Our target is an FeS cluster biogenesis domain-containing protein from Candidatus Lambdaproteobacteria, or possibly one domain of it: MFVITQRAAEQFLAALQEMPEEGLALRIFARRAEKGMAYNMGFDKAQAGDLEYQISGINVVVDPETDHNVTDMMIDFGQLDGAEQFIFANPQDQDPETCGSTAGSSSCGSGCTCG

Our starting binder is an antibody Fv: VH: EVQLQESGPSLVKPSQTLSLTCSVTGDSIRYQLWSWIRKFPGNKLEYMGYIFLGDDTYYHPSLKSRISITRDTSKNQHYLQLSSVTTEDTATYYCANLVRQYWGEGTLVTVSA VL: DIVLTQSPATLSVTPGDSVSLSCRASQSISTSLHWYQQKSHESPRLLIKYASRLLSGIPSRFSGSGSGTDFTLSINSVETEDFGMYFCQQSAEVLLTFGGGTKLEIK

In silico complex, binder last:
Amino acid sequence: MFVITQRAAEQFLAALQEMPEEGLALRIFARRAEKGMAYNMGFDKAQAGDLEYQISGINVVVDPETDHNVTDMMIDFGQLDGAEQFIFANPQDQDPETCGSTAGSSSCGSGCTCG
Amino acid sequence: EVQLQESGPSLVKPSQTLSLTCSVTGDSIRYQLWSWIRKFPGNKLEYMGYIFLGDDTYYHPSLKSRISITRDTSKNQHYLQLSSVTTEDTATYYCANLVRQYWGEGTLVTVSA
Amino acid sequence: DIVLTQSPATLSVTPGDSVSLSCRASQSISTSLHWYQQKSHESPRLLIKYASRLLSGIPSRFSGSGSGTDFTLSINSVETEDFGMYFCQQSAEVLLTFGGGTKLEIK
């Protein structure tokens, strides 16, 4: 099952509170790439054709292909490789992927590429 | 095949610390989220918390002052400690990976004077 | 906390009957509701995730429906191996909670 840890959820909620718009969801985009999965995330309104979830208090939207790619993924926030950052752990990949680490930062609040 | 096995004492006295080990075979615990769940007499299930990479832990608010979940990746084990137990802590304790749906067999722990 | 209320507490049926089990959430949880089966002396087994998605290897006689606060697990033509406890579980909040369970037993 797709999981967002408490640490990651706290970062997303803090970022959402700083956004000027209301009603935003966490958009996740995941596609297979040459060396595993490439992720992108940001805040966006739900669109027609999205699958919508509520996970750990976070509203999440994904397209159908991403839904298949993240079915057993975990998003965490914490120490990996000496830095505090978002961690994407997916059984379809060997090692976790990372993304920008500051809570409420534009690197994850405005879109984030992980790969 | 991934297998989970709980181990520890089946009888604990009130005020002592309940200590359980979950041994995992068939996969590394390093990049996975490991949970403890308990089932009380009367079939009530309670999520106790998890451990993930580093010291990333989450604990049920009612247990937060008495619970510790830790891991040792070199032994491929994770652990539950619950201090100051009472008879209300009598339950079957499961270790689990709820993402991948791996469950241990469960171990009954009875708290009795 | 999100409270999940399951009904009925016990359901007595004959093999071949079709049944529905109810789970009601104390607040909207969208589709973040999952169904487990637990037979005597076994660990829980996930049957359905996200209200309606049947896990691989689970018989097609099991199905799930609902969103928001009201959810249903249906078993079309109950088989003898289906008797046991059924629990719903939500993941809409970090604190995961389970329903009180429905016991499916032979009449």

The site takes in the target's N-terminal residues, Met1 to Arg7, the strand and loop from Leu51 to Gly57, and a patch around Met74 and Asp76. Binder residues always carry the label VH or VL, and unlabelled residues belong to the target. Numbering is sequential along each chain, rather than following an antibody scheme.

Whenever we speak of a structure or an effect on binding, it is computed, not measured. We compare each design with the best so far, the reference, beginning with the starting Fv.

Incorporating VH p.Asp56Leu, VL p.Ser91Thr and VL p.Val94Ala is predicted to reduce affinity sharply. In the reference, VH Asp56 in CDR-H2 forms a salt bridge with Arg7. In CDR-L3, VL Ser91 bonds backbone to backbone with Ser56, and VL Val94 rests against Gln6 and Ser56. Leucine cannot pair charges and alanine covers less surface, so either could matter, but the design yields no reliable bound structure to inspect.

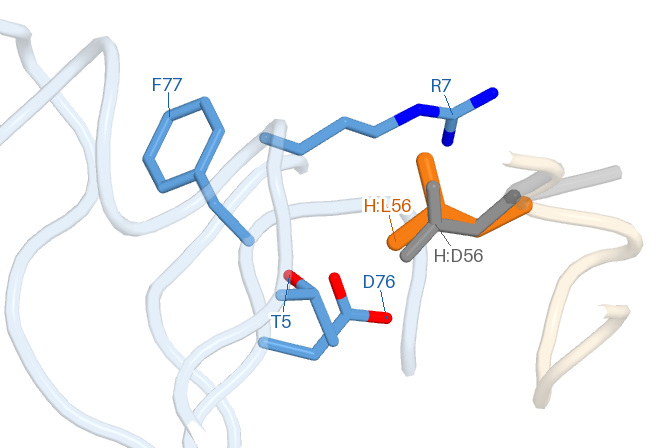
VH p.Asp56Leu is overlaid on the reference pose, with the old side chain gray, the new one orange, and target Thr5, Arg7 and Asp76 blue. These views use one predicted model apiece and draw its polar contacts as dashes; the text goes by what most predictions agree on, which may be fewer bonds.

With VH p.Asp55Trp, VH p.Tyr58Phe and VL p.Thr31Ile in place, the binder is expected to bind about as before. VH Trp55 lies against Arg7 and Gly78, and VL Ile31 against Tyr53, where their predecessors made only glancing contact. VH Phe58 still meets Gln6, suggesting that this contact needs no hydroxyl. Meanwhile VH Val99 loses Met74. The added bulk brings no net gain, and we keep the reference.

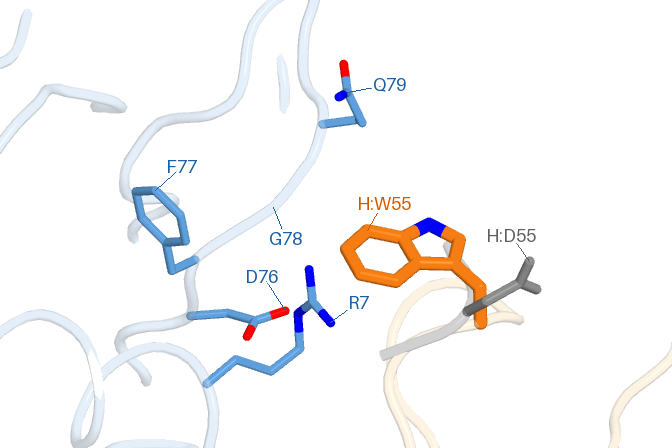
VH p.Asp55Trp is shown with target Arg7, Asp76 and Gly78.

Now put VH p.Asp56Gln, VH p.Val99Asn and VL p.Ser32Leu in the binder: likely a far poorer binder than the reference. VH Val99, in CDR-H3, normally bonds to the backbone of Met1 and nestles among Val3, Asp72 and Met74, a partly greasy setting that may disfavor asparagine. VL Ser32 hydrogen-bonds to the backbone of Gln54, which a leucine side chain cannot do, and glutamine removes a charge facing Arg7. No convincing complex emerges.

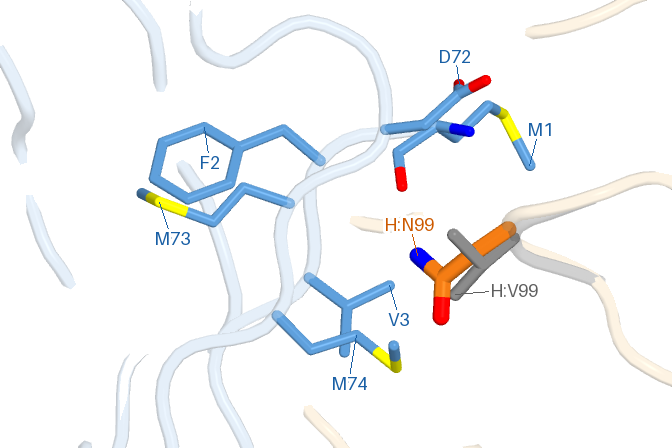
VH p.Val99Asn is overlaid on the reference pose near target Met1, Val3, Asp72 and Met74.

For VH p.Asp56Glu, VH p.Arg100Tyr and VL p.Val94Asn, we compute much weaker binding. Glutamate keeps the charge facing Arg7 but reaches farther, tyrosine changes the side chain lying on Pro91, and asparagine puts an amide where valine met Gln6. Without a dependable pose, we cannot separate these effects.

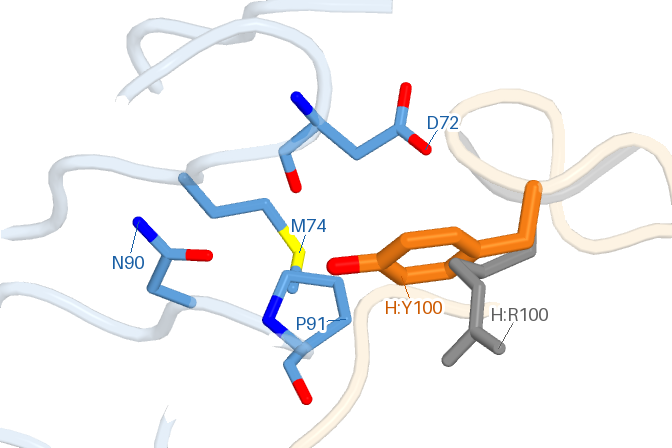
VH p.Arg100Tyr is overlaid on the reference pose near target Asp72 and Pro91.

Incorporating VH p.Phe52Lys, VL p.Thr31Leu and VL p.Val94Ser will, by prediction, greatly reduce affinity. The ring of VH Phe52 lies on Met74 and Asp76. Lysine might seem a partner for that aspartate, yet the Fv finds no clear placement. Losing nonpolar surface here or at VL Val94 could be responsible.

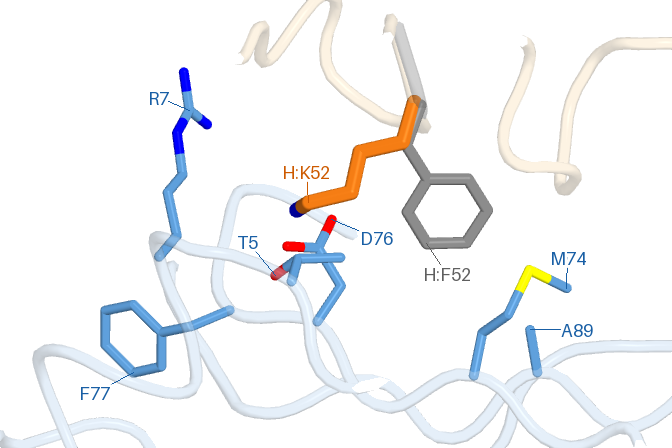
VH p.Phe52Lys is overlaid on the reference pose near target Met74 and Asp76.

Once it carries VH p.Tyr50Leu, VH p.Asp56Gly and VL p.Ser32His, the binder is modelled as binding far more loosely. VH Tyr50 normally contacts Thr5 and hydrogen-bonds to the backbone of Gln6. Leucine lacks its hydroxyl, glycine gives up the salt bridge to Arg7, and histidine may crowd Gln54. These are inferences, since the new complex is uncertain.

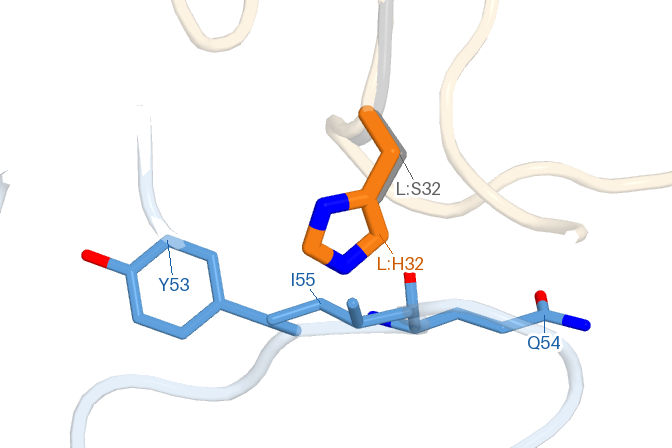
VL p.Ser32His is overlaid on the reference pose near target Tyr53, Gln54 and Ile55.

Take VH p.Arg30Lys, VH p.Tyr31Arg and VL p.Ser28Asp: the prediction is a far better binder than the reference. In CDR-H1, VH Arg31 rests on Ala89, whereas the tyrosine rested on Pro96. VH position 30 has no lasting target contact before or after, and VL position 28 still only grazes Gln54. Elsewhere, VH Asp55 gains a salt bridge to Arg7, while VH Arg100 leaves Pro91. A small reseating that improves charge pairing may contribute, but no single replacement can take the credit. This design becomes the reference.

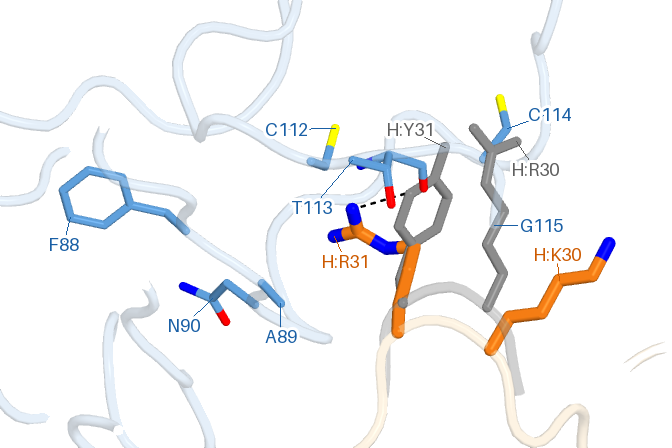
VH p.Tyr31Arg and VH p.Arg30Lys are shown with target Phe88, Ala89 and Asn90.

The computed result for VH p.Phe52Leu with VL p.Val94Glu is much weaker binding. The former removes a ring that now touches Met74, Asp76 and Ala89. The latter puts a charge where valine fits against Gln6 and Ser56, which could be costly if it is shielded from water. We have no trustworthy pose to check this.

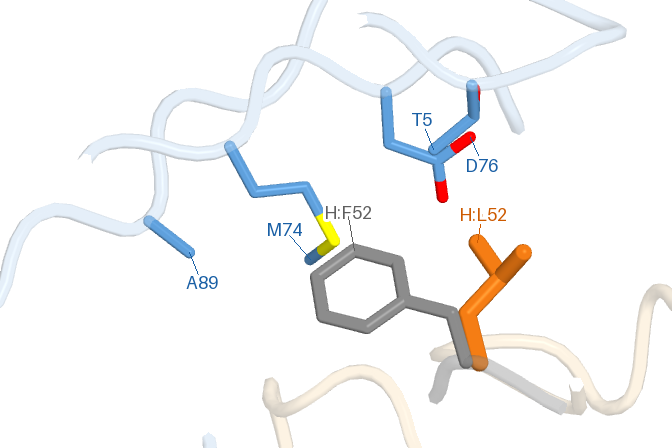
VH p.Phe52Leu is shown with target Met74, Asp76 and Ala89.

Incorporating VH p.Arg31Tyr, VH p.Asp56Ser and VL p.Asp28Ser is expected to reduce affinity steeply. Two of these restore starting residues. The other removes VH Asp56, which in this reference hydrogen-bonds to Thr5 as well as pairing with Arg7. The starting Fv has a defined pose and this design does not, so suspicion falls on the missing aspartate.

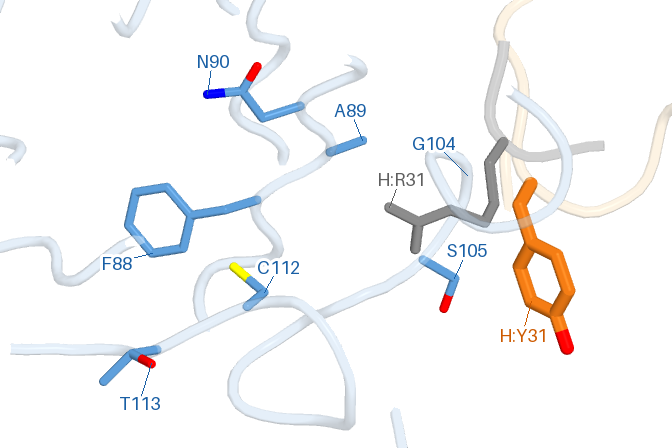
VH p.Arg31Tyr is shown with target Phe88, Ala89 and Asn90.

With VH p.Asp55Thr and VL p.Arg53Asn, the binder is predicted to hold the target more loosely. VH Thr55 trades the salt bridge with Arg7 for a backbone hydrogen bond. In CDR-L2, VL Arg53 had lain against Tyr53, hydrogen-bonded to it and paired with Asp67, whereas the shorter, neutral asparagine keeps no stable contact. VH Arg100 regains Pro91, apparently too little to offset the lost charge pairs.

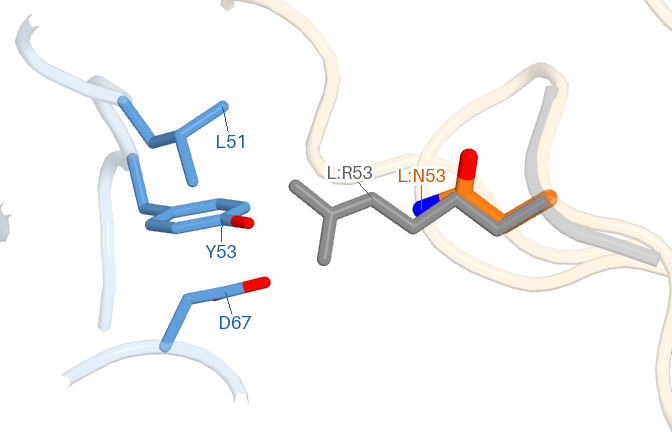
VL p.Arg53Asn is shown with target Leu51, Tyr53 and Asp67.

Next come VH p.Gln32Gly, VH p.Asp55Glu and VH p.Leu98Gly: likely a poorer binder than the reference. VH Glu55 loses Arg7 despite keeping its charge, so length seems to matter. The glycines only brush the target, as their predecessors did. However, VH Val99 loses Val3 and Met74 and now leans on Met1 without the backbone bond, while VH Phe52 picks up Thr5. Perhaps the glycines withdraw support from CDR-H3.

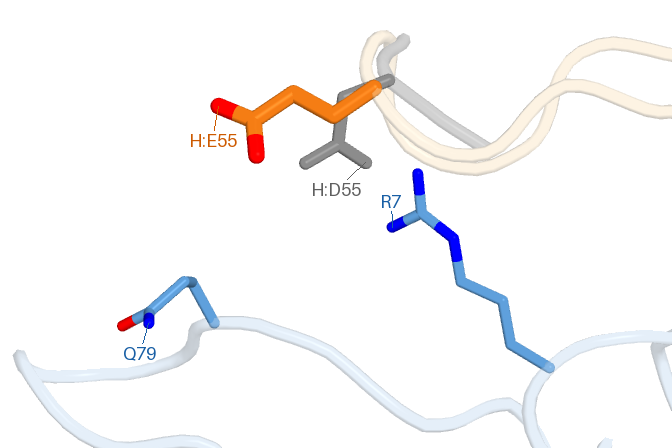
VH p.Asp55Glu is shown with target Arg7 and Gln79.

For VH p.Arg100Glu with VL p.Ala92Val, computation gives far weaker binding. In this reference VH Arg100 forms a salt bridge with Asp72, so glutamate would set acid against acid. VL Ala92 touches Gln54 and bonds backbone to backbone with Ser56 and Gly57, a close approach that branching could disturb. The bound arrangement is unresolved, leaving both explanations open.

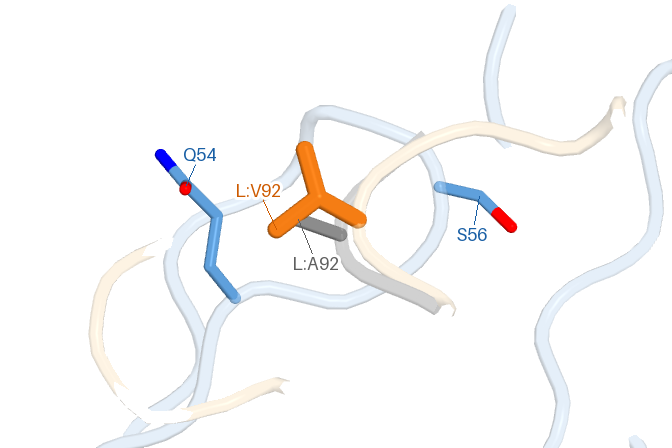
VL p.Ala92Val is shown with target Gln54 and Ser56.

Introducing VH p.Arg100Val, VL p.Ser32Arg and VL p.Val94Leu cuts predicted affinity heavily. Valine cannot pair with Asp72, arginine is much larger than the serine bonded to Gln54, and even leucine changes the shape presented to Gln6 and Ser56. Lost charge and crowding are plausible causes, though there is no credible complex to confirm them.

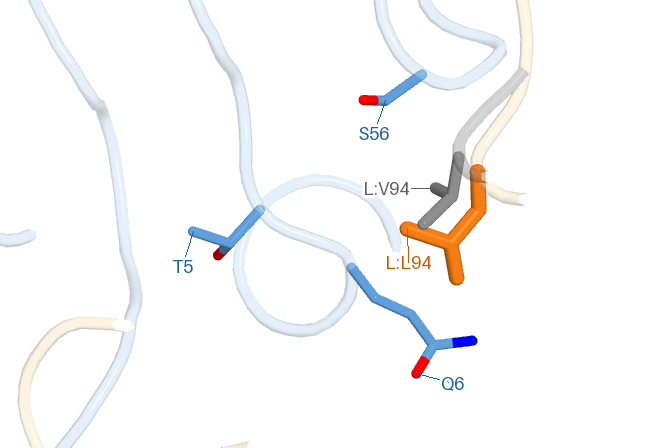
VL p.Val94Leu is overlaid on the reference pose near target Thr5, Gln6 and Ser56.

Once VH p.Arg31Thr, VL p.Arg53Lys and VL p.Ala92Phe are made, the modelled binder binds much more loosely. Threonine may fall short of Ala89. Lysine keeps the charge facing Asp67 but lacks arginine's flat, hydrogen-bonding head for Tyr53, and phenylalanine may obstruct the backbone pairing at Ser56 and Gly57. Again, the pose is uncertain.

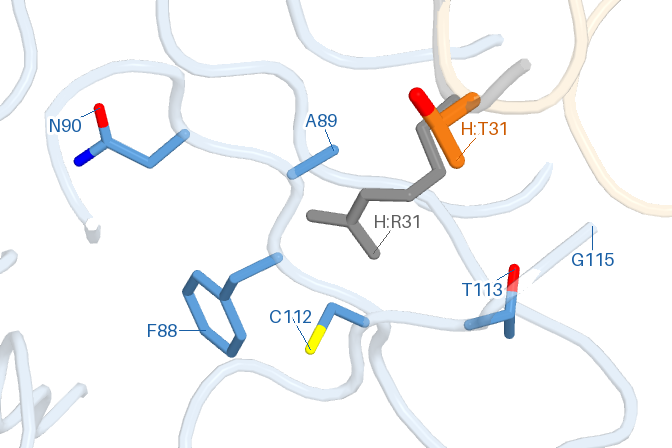
VH p.Arg31Thr is overlaid on the reference pose near target Phe88, Ala89 and Asn90.

Consider VH p.Asp56Ala with VL p.Val94His: likely a much poorer binder than the reference. Alanine offers no polar side chain to Thr5 or Arg7, and histidine brings a larger, polar ring to Gln6 and Ser56. As in every earlier design that alters either position, no reliable pose appears.

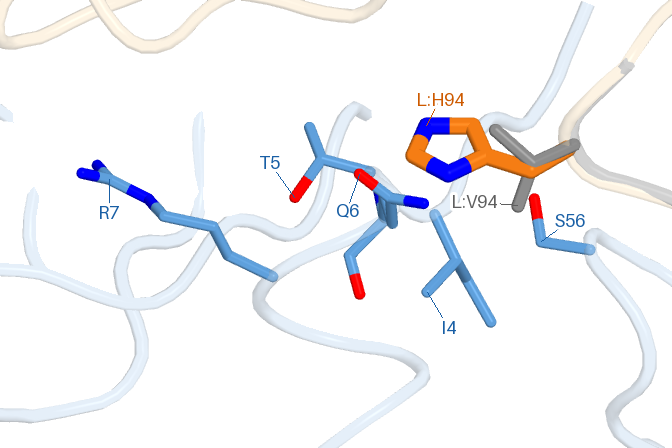
VL p.Val94His is overlaid on the reference pose near target Gln6, Arg7 and Ser56.

For VH p.Phe52Asn with VL p.Glu93Gln, we compute tighter binding. VH Asn52 keeps the contact with Met74 and hydrogen-bonds to Asp76, which the ring merely leaned on. A compact amide may suit this mixed surface. VL Gln93, like the glutamate, only skims Ser56 and Gly57, though removing its charge could contribute.

The neighbors shift too. VH Val99 exchanges Met74 for Met73 and Pro91, and VH Arg100 returns to Pro91. VH Asp56 stops pressing on Asp76, and VH Asp55 loses its salt bridge to Arg7, which therefore seems dispensable here. Both replacements carry forward into the new reference.

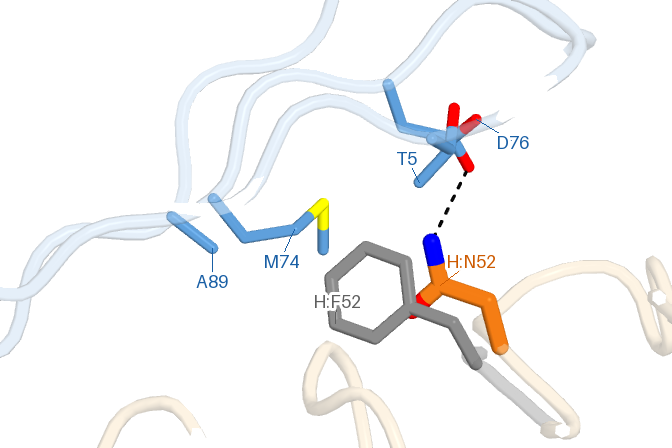
VH p.Phe52Asn is shown with target Thr5, Met74, Asp76 and Ala89.

Incorporating VH p.Arg31Tyr, VH p.Asn52Phe and VH p.Asp56Ser is predicted to reduce affinity greatly. VH Arg31 by now makes only light contact with Met74, Leu80 and Ala89. Phenylalanine forfeits the hydrogen bond to Asp76, and serine removes the acid beside Arg7. No firm pose emerges, and since the starting Fv accommodates both aromatic residues, the serine is the likeliest cause.

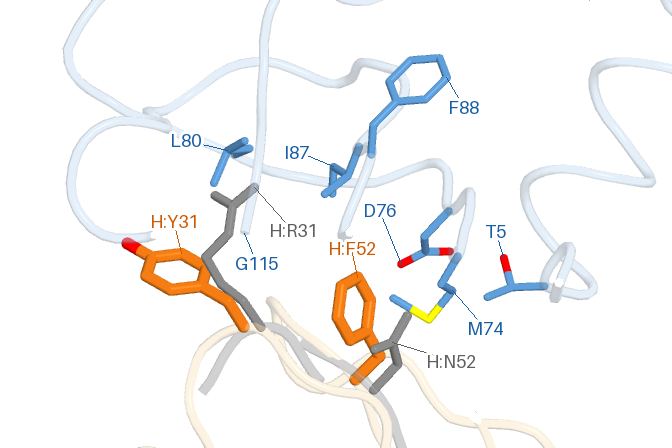
VH p.Arg31Tyr and VH p.Asn52Phe are shown with target Met74, Asp76, Leu80 and Ile87.

The best design overall thus carries VH p.Arg30Lys, VH p.Tyr31Arg, VH p.Phe52Asn, VL p.Ser28Asp and VL p.Glu93Gln. It is predicted to bind far better than the start, with a confidently modelled interface.

Here is its sequence: VH: EVQLQESGPSLVKPSQTLSLTCSVTGDSIKRQLWSWIRKFPGNKLEYMGYINLGDDTYYHPSLKSRISITRDTSKNQHYLQLSSVTTEDTATYYCANLVRQYWGEGTLVTVSA VL: DIVLTQSPATLSVTPGDSVSLSCRASQDISTSLHWYQQKSHESPRLLIKYASRLLSGIPSRFSGSGSGTDFTLSINSVETEDFGMYFCQQSAQVLLTFGGGTKLEIK

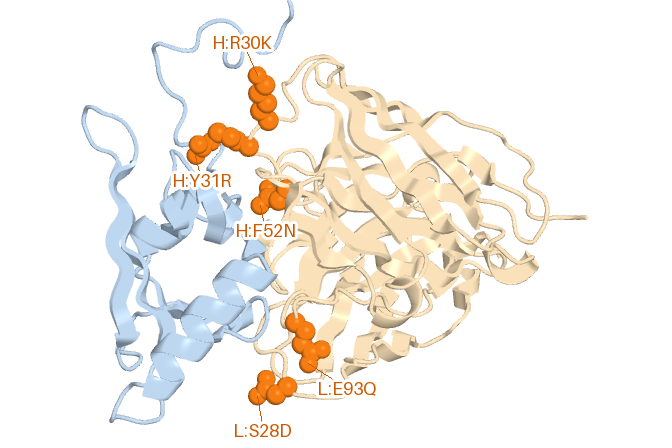
The whole final complex is shown with the target pale blue, the binder pale orange, and side chains that differ from the start as orange spheres.

So what does this target want? In CDR-H2, the predictions favor VH Asp56 beside Arg7, even with Asp76 nearby, and a small amide at VH position 52 to meet both Met74 and Asp76. Designs with lysine or leucine there fare badly, though both also change VL Val94. VH Tyr50 and an aromatic ring at VH position 58 hold Gln6, while VH Leu53 covers Ile87. In CDR-H3, they favor the nonpolar VH Val99 at the target's N terminus, with VH Arg100 next to it. VH Lys30, VH Arg31 and VL Asp28 are favored as a set, for reasons the contacts only partly explain, and VL Gln93 comes paired with VH Asn52.

Along Gln54 to Gly57, the predictions favor compact residues that let the binder reach the target's backbone, namely VL Ser32, VL Ser91 and VL Ala92, with VL Val94 fitting against Gln6 and Ser56. VL Tyr50 meets Tyr53, and the positive VL Arg53 and VL Lys49 answer Asp67 and Asp72.

They argue against replacing VH Asp56, VH Arg100 or VL Val94, enlarging VL Ser32 or VL Ala92, and placing glycine beside VH Val99. Because every design changes several residues together, these preferences rest on combinations, and they are firmest at VH Asp56 and VL Val94, where many different side chains accompany the same large predicted loss.